The surface this nanobody covers, on a glutaredoxin domain-containing protein from Gammaproteobacteria, centers on a helix with an exposed proline and isoleucine, bordered by charged loops and neighboring strands. All the structures and outcomes here are predicted by a model, not measured in an experiment.

The target sequence is: MPLKALALLLFSLVIADYFHLLEPRLTPNNKSVILYSTSWCRYCEQARDFFTRQNIHFIEKDIERDPIARQEYEQYHGQGVPLIVINDTLMQGFQARRFQQLYEK

The starting nanobody is: QVQLQESGGGLVQAGGSLRLSCAGSGRPLSGYSIAWFRQAPGKEREFVSSIYIDTGKTVYRDSVKGRFTIARDNAANAVYLQMNSLKPEDTAVYYCAAYDYVTREYYWGQGTQVTVSS

Folding the sequences together gives this model.
Amino acid sequence: MPLKALALLLFSLVIADYFHLLEPRLTPNNKSVILYSTSWCRYCEQARDFFTRQNIHFIEKDIERDPIARQEYEQYHGQGVPLIVINDTLMQGFQARRFQQLYEK
Amino acid sequence: QVQLQESGGGLVQAGGSLRLSCAGSGRPLSGYSIAWFRQAPGKEREFVSSIYIDTGKTVYRDSVKGRFTIARDNAANAVYLQMNSLKPEDTAVYYCAAYDYVTREYYWGQGTQVTVSS
Repeated sequence: MPLKALALLLFSLVIADYFHLLEPRLTPNNKSVILYSTSWCRYCEQARDFFTRQNIHFIEKDIERDPIARQEYEQYHGQGVPLIVINDTLMQGFQARRFQQLYEK
Repeated sequence: QVQLQESGGGLVQAGGSLRLSCAGSGRPLSGYSIAWFRQAPGKEREFVSSIYIDTGKTVYRDSVKGRFTIARDNAANAVYLQMNSLKPEDTAVYYCAAYDYVTREYYWGQGTQVTVSS
């Protein structure tokens, strides 16, 4: 493979990864997804963006603005944000691969 | 604007049951989370249970899990708290509350007294 073709391929892969073009498409299902978040949380933004790209319906609950959400979060023994609840399974933090495993079972 | 009205409190012996109601008026409860809180004399108000009306998803305080059941009745525009195996430490004024994500307003009922005698 000529050097220029390899460089273009590697650049294309970096661009595709940056824009999530190689992200696997999750299979739609009826699972409940709840995102406990704050407005300032960068990892909450990553989760929100991922759910939007995947057309995953979710309910976002801001634990600083909503006292009921704060109490729900504490009953789940949350340790930082985001806390994600998929049906009855808790996911502390957001990792797309881990979310896919729990969402698709 | 939603208004909340609690009812169903009373005096009951330990081991007994009560069913509290939280009736919504002015607006449907759809889009709200409805929660029960309680406050015993000299203590801080504490969370008991919540339900998200649109999905029916529930959360419970650990000390009431398995004894209390929160449920919705959308036709009656109401939420219920079924309280079984009641203990004297459940004695409190019980309040229902809602948070409106659009208006960012927090609504409370007036409270209903629950007294559990030993």

Numbering is sequential along each chain, with no antibody scheme. The nanobody's CDR1 and framework meet the helix, CDR2 spans the helix and strands, and CDR3 covers target Arg65 through Ile68. Each mutant is compared with the parent sequence, the best design so far.

What happens when binder Ser33 changes to Ile and Ser50 to Lys? Ser33 grazes target Lys61, Ile68 and Glu72, while Ser50 hydrogen-bonds to that glutamate. The mutant ranks far worse, with no reliable binding pose. Lysine could in principle pair with glutamate, but these sites may lack room for larger side chains.

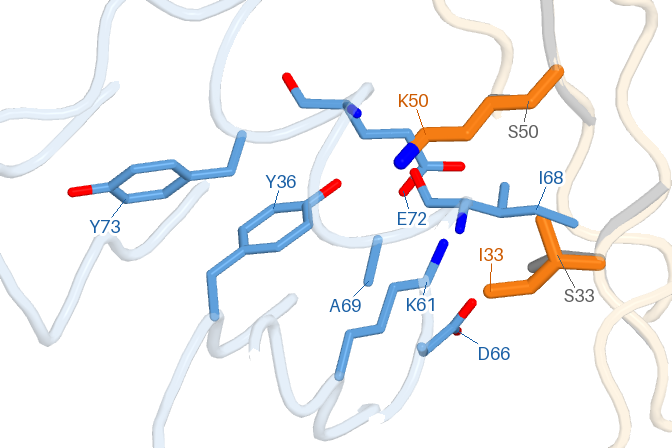
Ser33 to Ile and Ser50 to Lys are overlaid on the parent's pose near target Lys61, Ile68 and Glu72, with old side chains gray, new ones orange and target residues blue. Here and below, any dashes link polar atoms that lie close in one sampled model; some don't hold up in repeat predictions, and the text doesn't count them.

How does CDR3 respond to Tyr99 to Lys with Tyr101 to Leu? Tyr99 lies against target Arg65, Asp66 and Pro67 and hydrogen-bonds to the Arg65 backbone, while Tyr101 hydrogen-bonds to target Asp66. These mutations are expected to reduce affinity sharply. The nanobody cannot be placed with confidence, perhaps because it loses both rings resting on this loop.

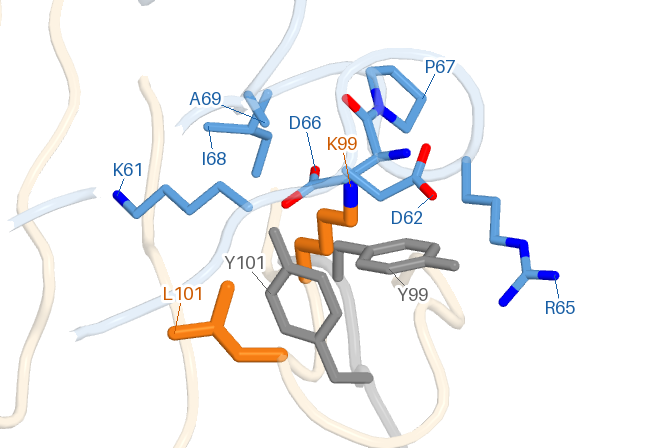
Tyr99 to Lys and Tyr101 to Leu are overlaid on the parent's pose beside target Arg65, Asp66 and Pro67.

What about Tyr99 to Asp with Tyr101 to Leu, replacing the same binder contacts around target Asp66? This mutant ranks far worse too. Asp99 forms a salt bridge with target Lys61 but sits near the negative Asp66, and Leu101 meets target Ile59. Contacts also shift around CDR2. Repulsion and the missing rings plausibly outweigh the new bridge.

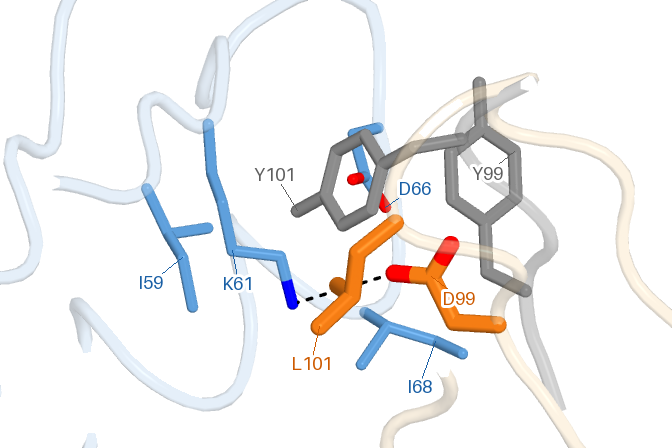
Tyr99 to Asp and Tyr101 to Leu appear near target Ile59, Lys61 and Asp66, with the parent overlaid on the new pose.

What comes of changing binder Ala35 to Ile and Tyr99 to Asn? Ala35 rests against target Ile68, and Tyr99 along target Arg65 to Pro67. The pair is expected to hurt badly, and no dependable pose emerges. Crowding at position 35 or loss of the ring could be responsible.

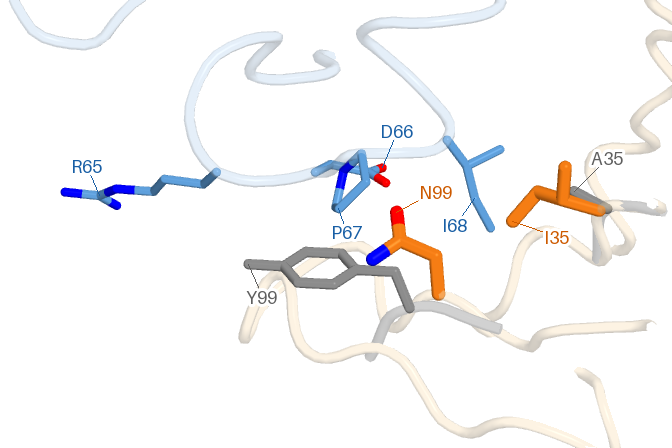
Ala35 to Ile and Tyr99 to Asn are overlaid on the parent's pose beside target Arg65 through Ile68.

And binder Ala35 to Ile alone, at that contact with target Ile68? It ranks far worse, again without a clear pose. This mutation is enough to do the damage, probably because a methyl group fits where a branched side chain cannot.

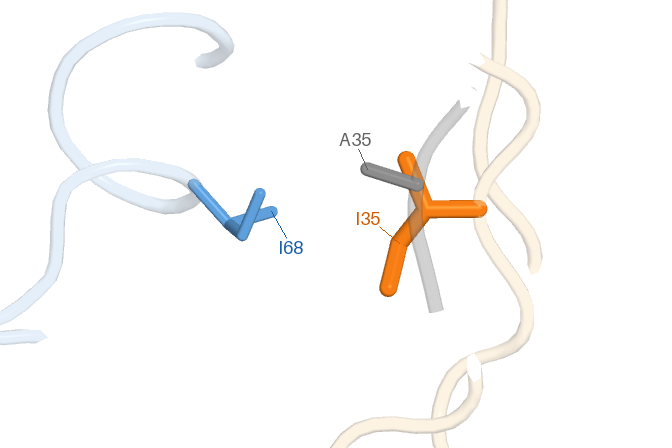
Ala35 to Ile is shown beside target Ile68.

What do binder Ile34 to Met and Val102 to Thr do? Neither original residue keeps a consistent contact with the target. Together the mutations are expected to enhance affinity, and both enter the parent sequence. Met34 only brushes target Ile68 and Thr102 makes no lasting contact, but binder Ser33 now settles against Ile68. A subtle adjustment of CDR1 may be the reason, though neither mutation can be credited alone.

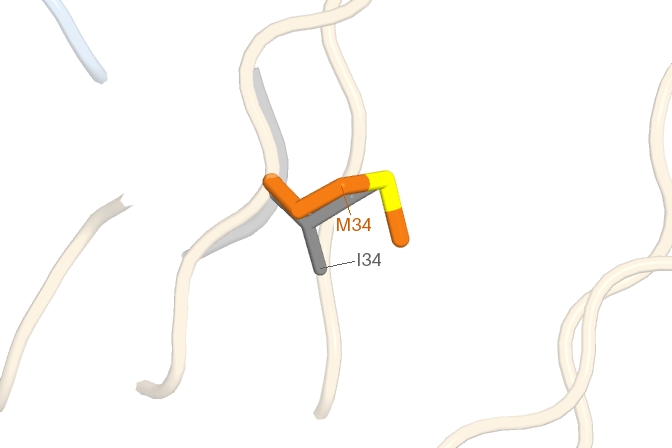
Binder Ile34 to Met is shown, with no target residue near enough to draw.

How do binder Ser33 to Trp and Ala98 to Met fare? Ser33 now leans on target Ile68, which Ala98 just reaches. The mutant ranks far worse and yields no trustworthy pose. Added bulk may keep that isoleucine from seating against the nanobody.

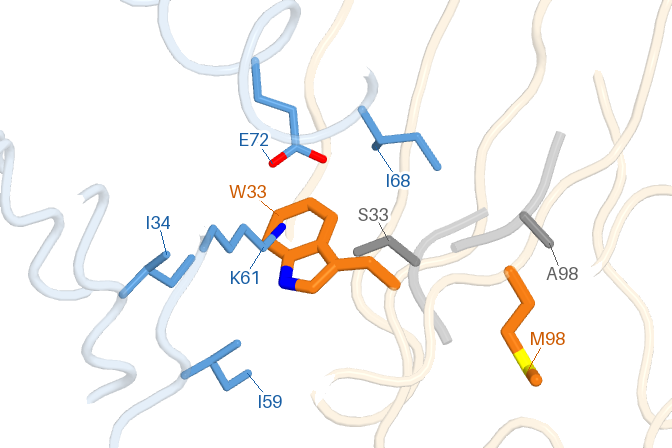
Ser33 to Trp and Ala98 to Met appear with target residues including Ile59, Lys61, Ile68 and Glu72.

What if binder Tyr52 goes to Glu and Tyr106 to Arg? Tyr52 touches target Ile59, while Tyr106 covers target Pro67 and Ile68. Predicted affinity is essentially unchanged, so the parent sequence stays. Glu52 still touches Ile59, and Arg106 keeps Pro67, loses Ile68 and hydrogen-bonds to the backbone of target Arg65. Binder Tyr101 also moves from target Asp66 to Ile59. The gains and losses may simply cancel.

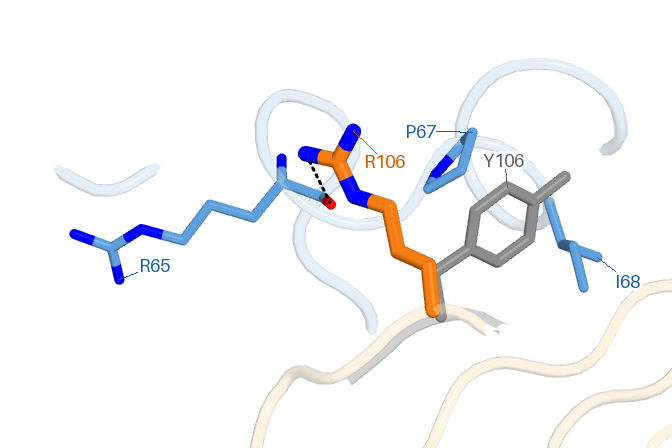
Tyr106 to Arg is shown with target Arg65, Pro67 and Ile68.

What does binder Tyr52 to Arg do at the contact with target Ile59? It is expected to reduce affinity greatly, leaving the pose uncertain. Target Lys61 is nearby, so repulsion between positive charges is a reasonable guess, consistent with glutamate being tolerated in the previous mutant.

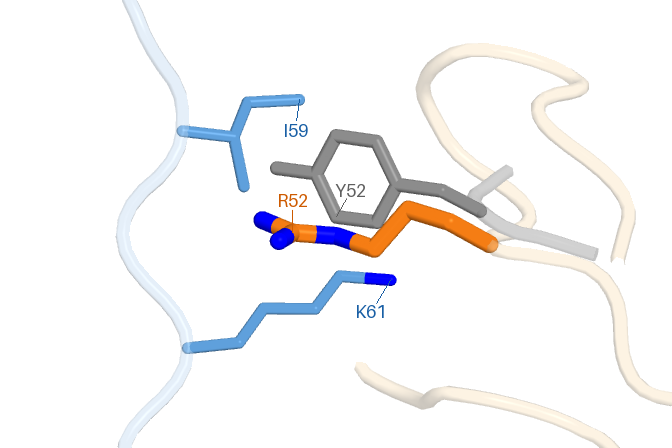
Tyr52 to Arg is shown near target Ile59 and Lys61.

Where do binder Ser33 to Met and Ala35 to Met lead? Both small residues sit against target Ile68. The mutant ranks far worse, with no convincing placement on the target. Even flexible side chains seem too large here, although the two effects cannot be separated.

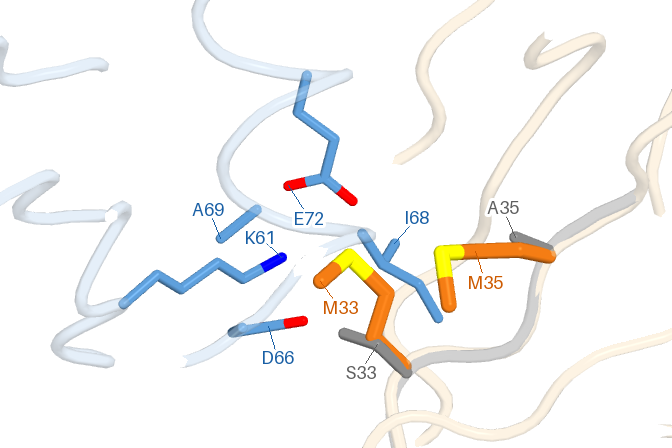
Ser33 to Met and Ala35 to Met are overlaid on the parent's pose near target Lys61, Ile68 and Glu72.

What is the effect of binder Tyr106 to Trp, changing the ring over target Pro67 and Ile68? It is expected to hurt a great deal. Trp106 keeps both contacts and adds target Asp66, so the contacts alone do not explain the drop. The larger ring may fit awkwardly.

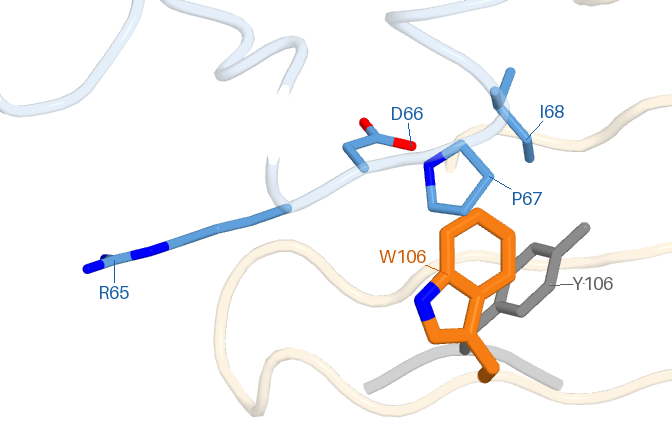
Tyr106 to Trp is shown beside target Arg65 through Ile68.

How about binder Tyr32 to Phe and Tyr52 to Phe? Tyr32 has no stable target contact, and Tyr52 lies on target Ile59. This mutant ranks better and becomes the parent sequence. Phe52 retains Ile59 and Phe32 gains no partner, so the contacts offer no clear cause. Dropping a hydroxyl may suit the nonpolar isoleucine, but either mutation could be responsible.

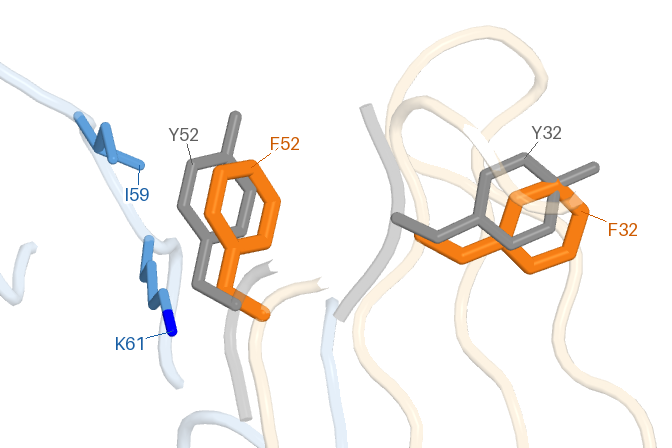
Tyr32 to Phe and Tyr52 to Phe appear with target Ile59 and Lys61.

What follows from binder Phe52 to Leu with Ala98 to Arg? Phe52 contacts target Ile59, and Ala98 skims target Ile68. The combination is expected to reduce affinity. Leu52 touches target Ile34 and Ile59, Arg98 still hardly reaches Ile68, and binder Ser33 gains a hydrogen bond to target Lys61. These contacts do not account for the loss, though a bulky, unpaired charge near Ile68 might.

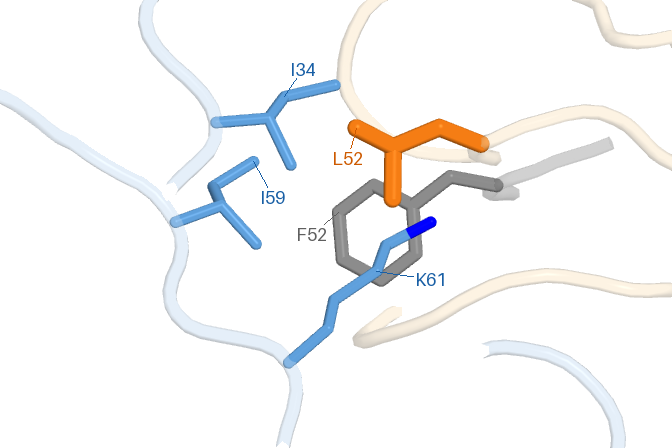
Phe52 to Leu is shown with target Ile34, Ile59 and Lys61.

How does binder Tyr106 to Phe play out against target Pro67 and Ile68? It is expected to help, and joins the parent sequence. Phe106 keeps both contacts. Since only a hydroxyl is removed, this nonpolar patch probably prefers a less polar ring of similar size.

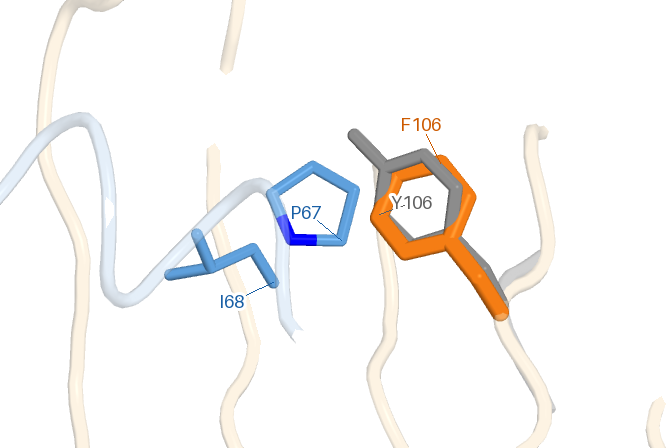
Tyr106 to Phe is shown against target Pro67 and Ile68.

What happens with binder Tyr99 to Leu and Phe106 to Lys? In this parent, Tyr99 rests on target Arg65 and Asp66, and Phe106 on target Pro67 and Ile68. The mutant ranks far worse. Leu99 holds only Asp66 and Lys106 only Pro67, suggesting that they cover this ridge less well than the rings do.

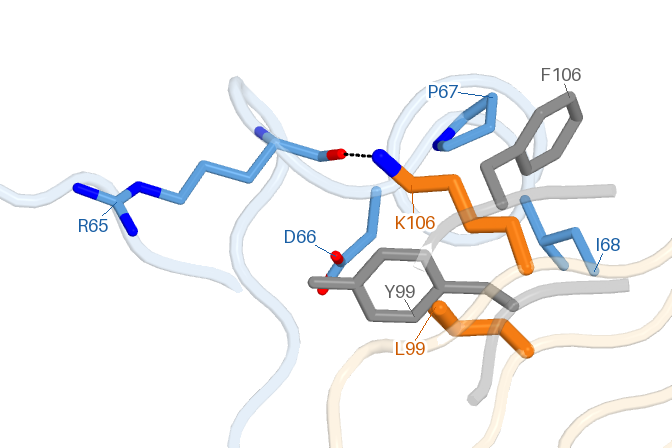
Tyr99 to Leu and Phe106 to Lys appear beside target Arg65 through Ile68.

What of binder Ser50 to Ala with Phe106 to Trp? Ser50 hydrogen-bonds to target Glu72, while Phe106 covers target Pro67 and Ile68. The pair is expected to reduce affinity steeply, and no reliable pose is found. Alanine cannot make that hydrogen bond, but tryptophan at 106 already ranks poorly alone, so the serine's share is unknown.

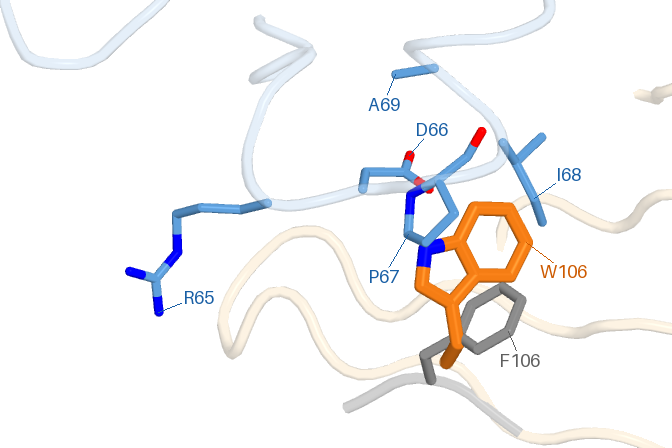
Phe106 to Trp is overlaid on the parent's pose near target Arg65 through Ala69.

The best design overall carries the binder mutations Tyr32 to Phe, Ile34 to Met, Tyr52 to Phe, Val102 to Thr and Tyr106 to Phe. It ranks far better than the starting nanobody, and its interface is predicted with confidence.

Its sequence is: QVQLQESGGGLVQAGGSLRLSCAGSGRPLSGFSMAWFRQAPGKEREFVSSIFIDTGKTVYRDSVKGRFTIARDNAANAVYLQMNSLKPEDTAVYYCAAYDYTTREFYWGQGTQVTVSS

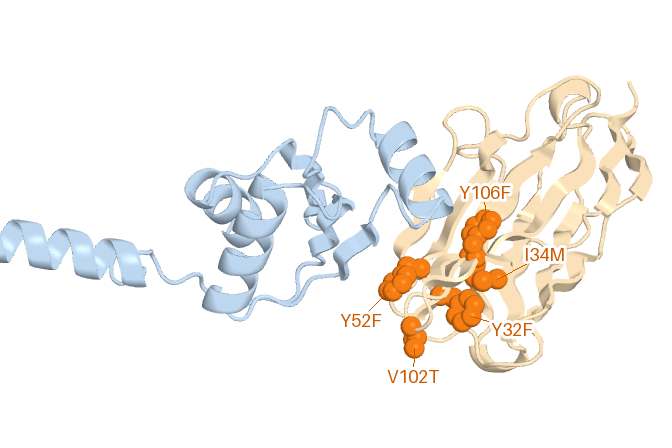
The final complex shows the target in pale blue and the binder in pale orange, with side chains that differ from the start as orange spheres.

Against this target, the predictions favor small residues around target Ile68 and aromatic rings farther out. Binder Ser33 and Ala35 sit against that isoleucine with Ala98 close by, and every mutant that enlarges any of them ranks worse, although only position 35 is tested alone. Phenylalanine is the preferred side chain at binder position 106, over target Pro67 and Ile68, and the best design also uses it at 52, against target Ile59. Binder Tyr99 and Tyr101 cover the loop around target Asp66.

Polar contacts complete the modelled interface. Binder Ser50 hydrogen-bonds to target Glu72, and binder Lys57 pairs with target Asp88 and the backbone of Asn87. Binder Phe37, Phe47 and Val59 line the target helix from Gln71 to Tyr76, though, like Lys57, they are never varied.

The predictions argue against added bulk at binder position 35, tryptophan at 106 and arginine at 52 and, with evidence only from paired mutations, against replacing Ser50, Tyr99 or Tyr101. They favor modest changes that preserve side-chain size and put plain aromatic rings against the target's nonpolar patches.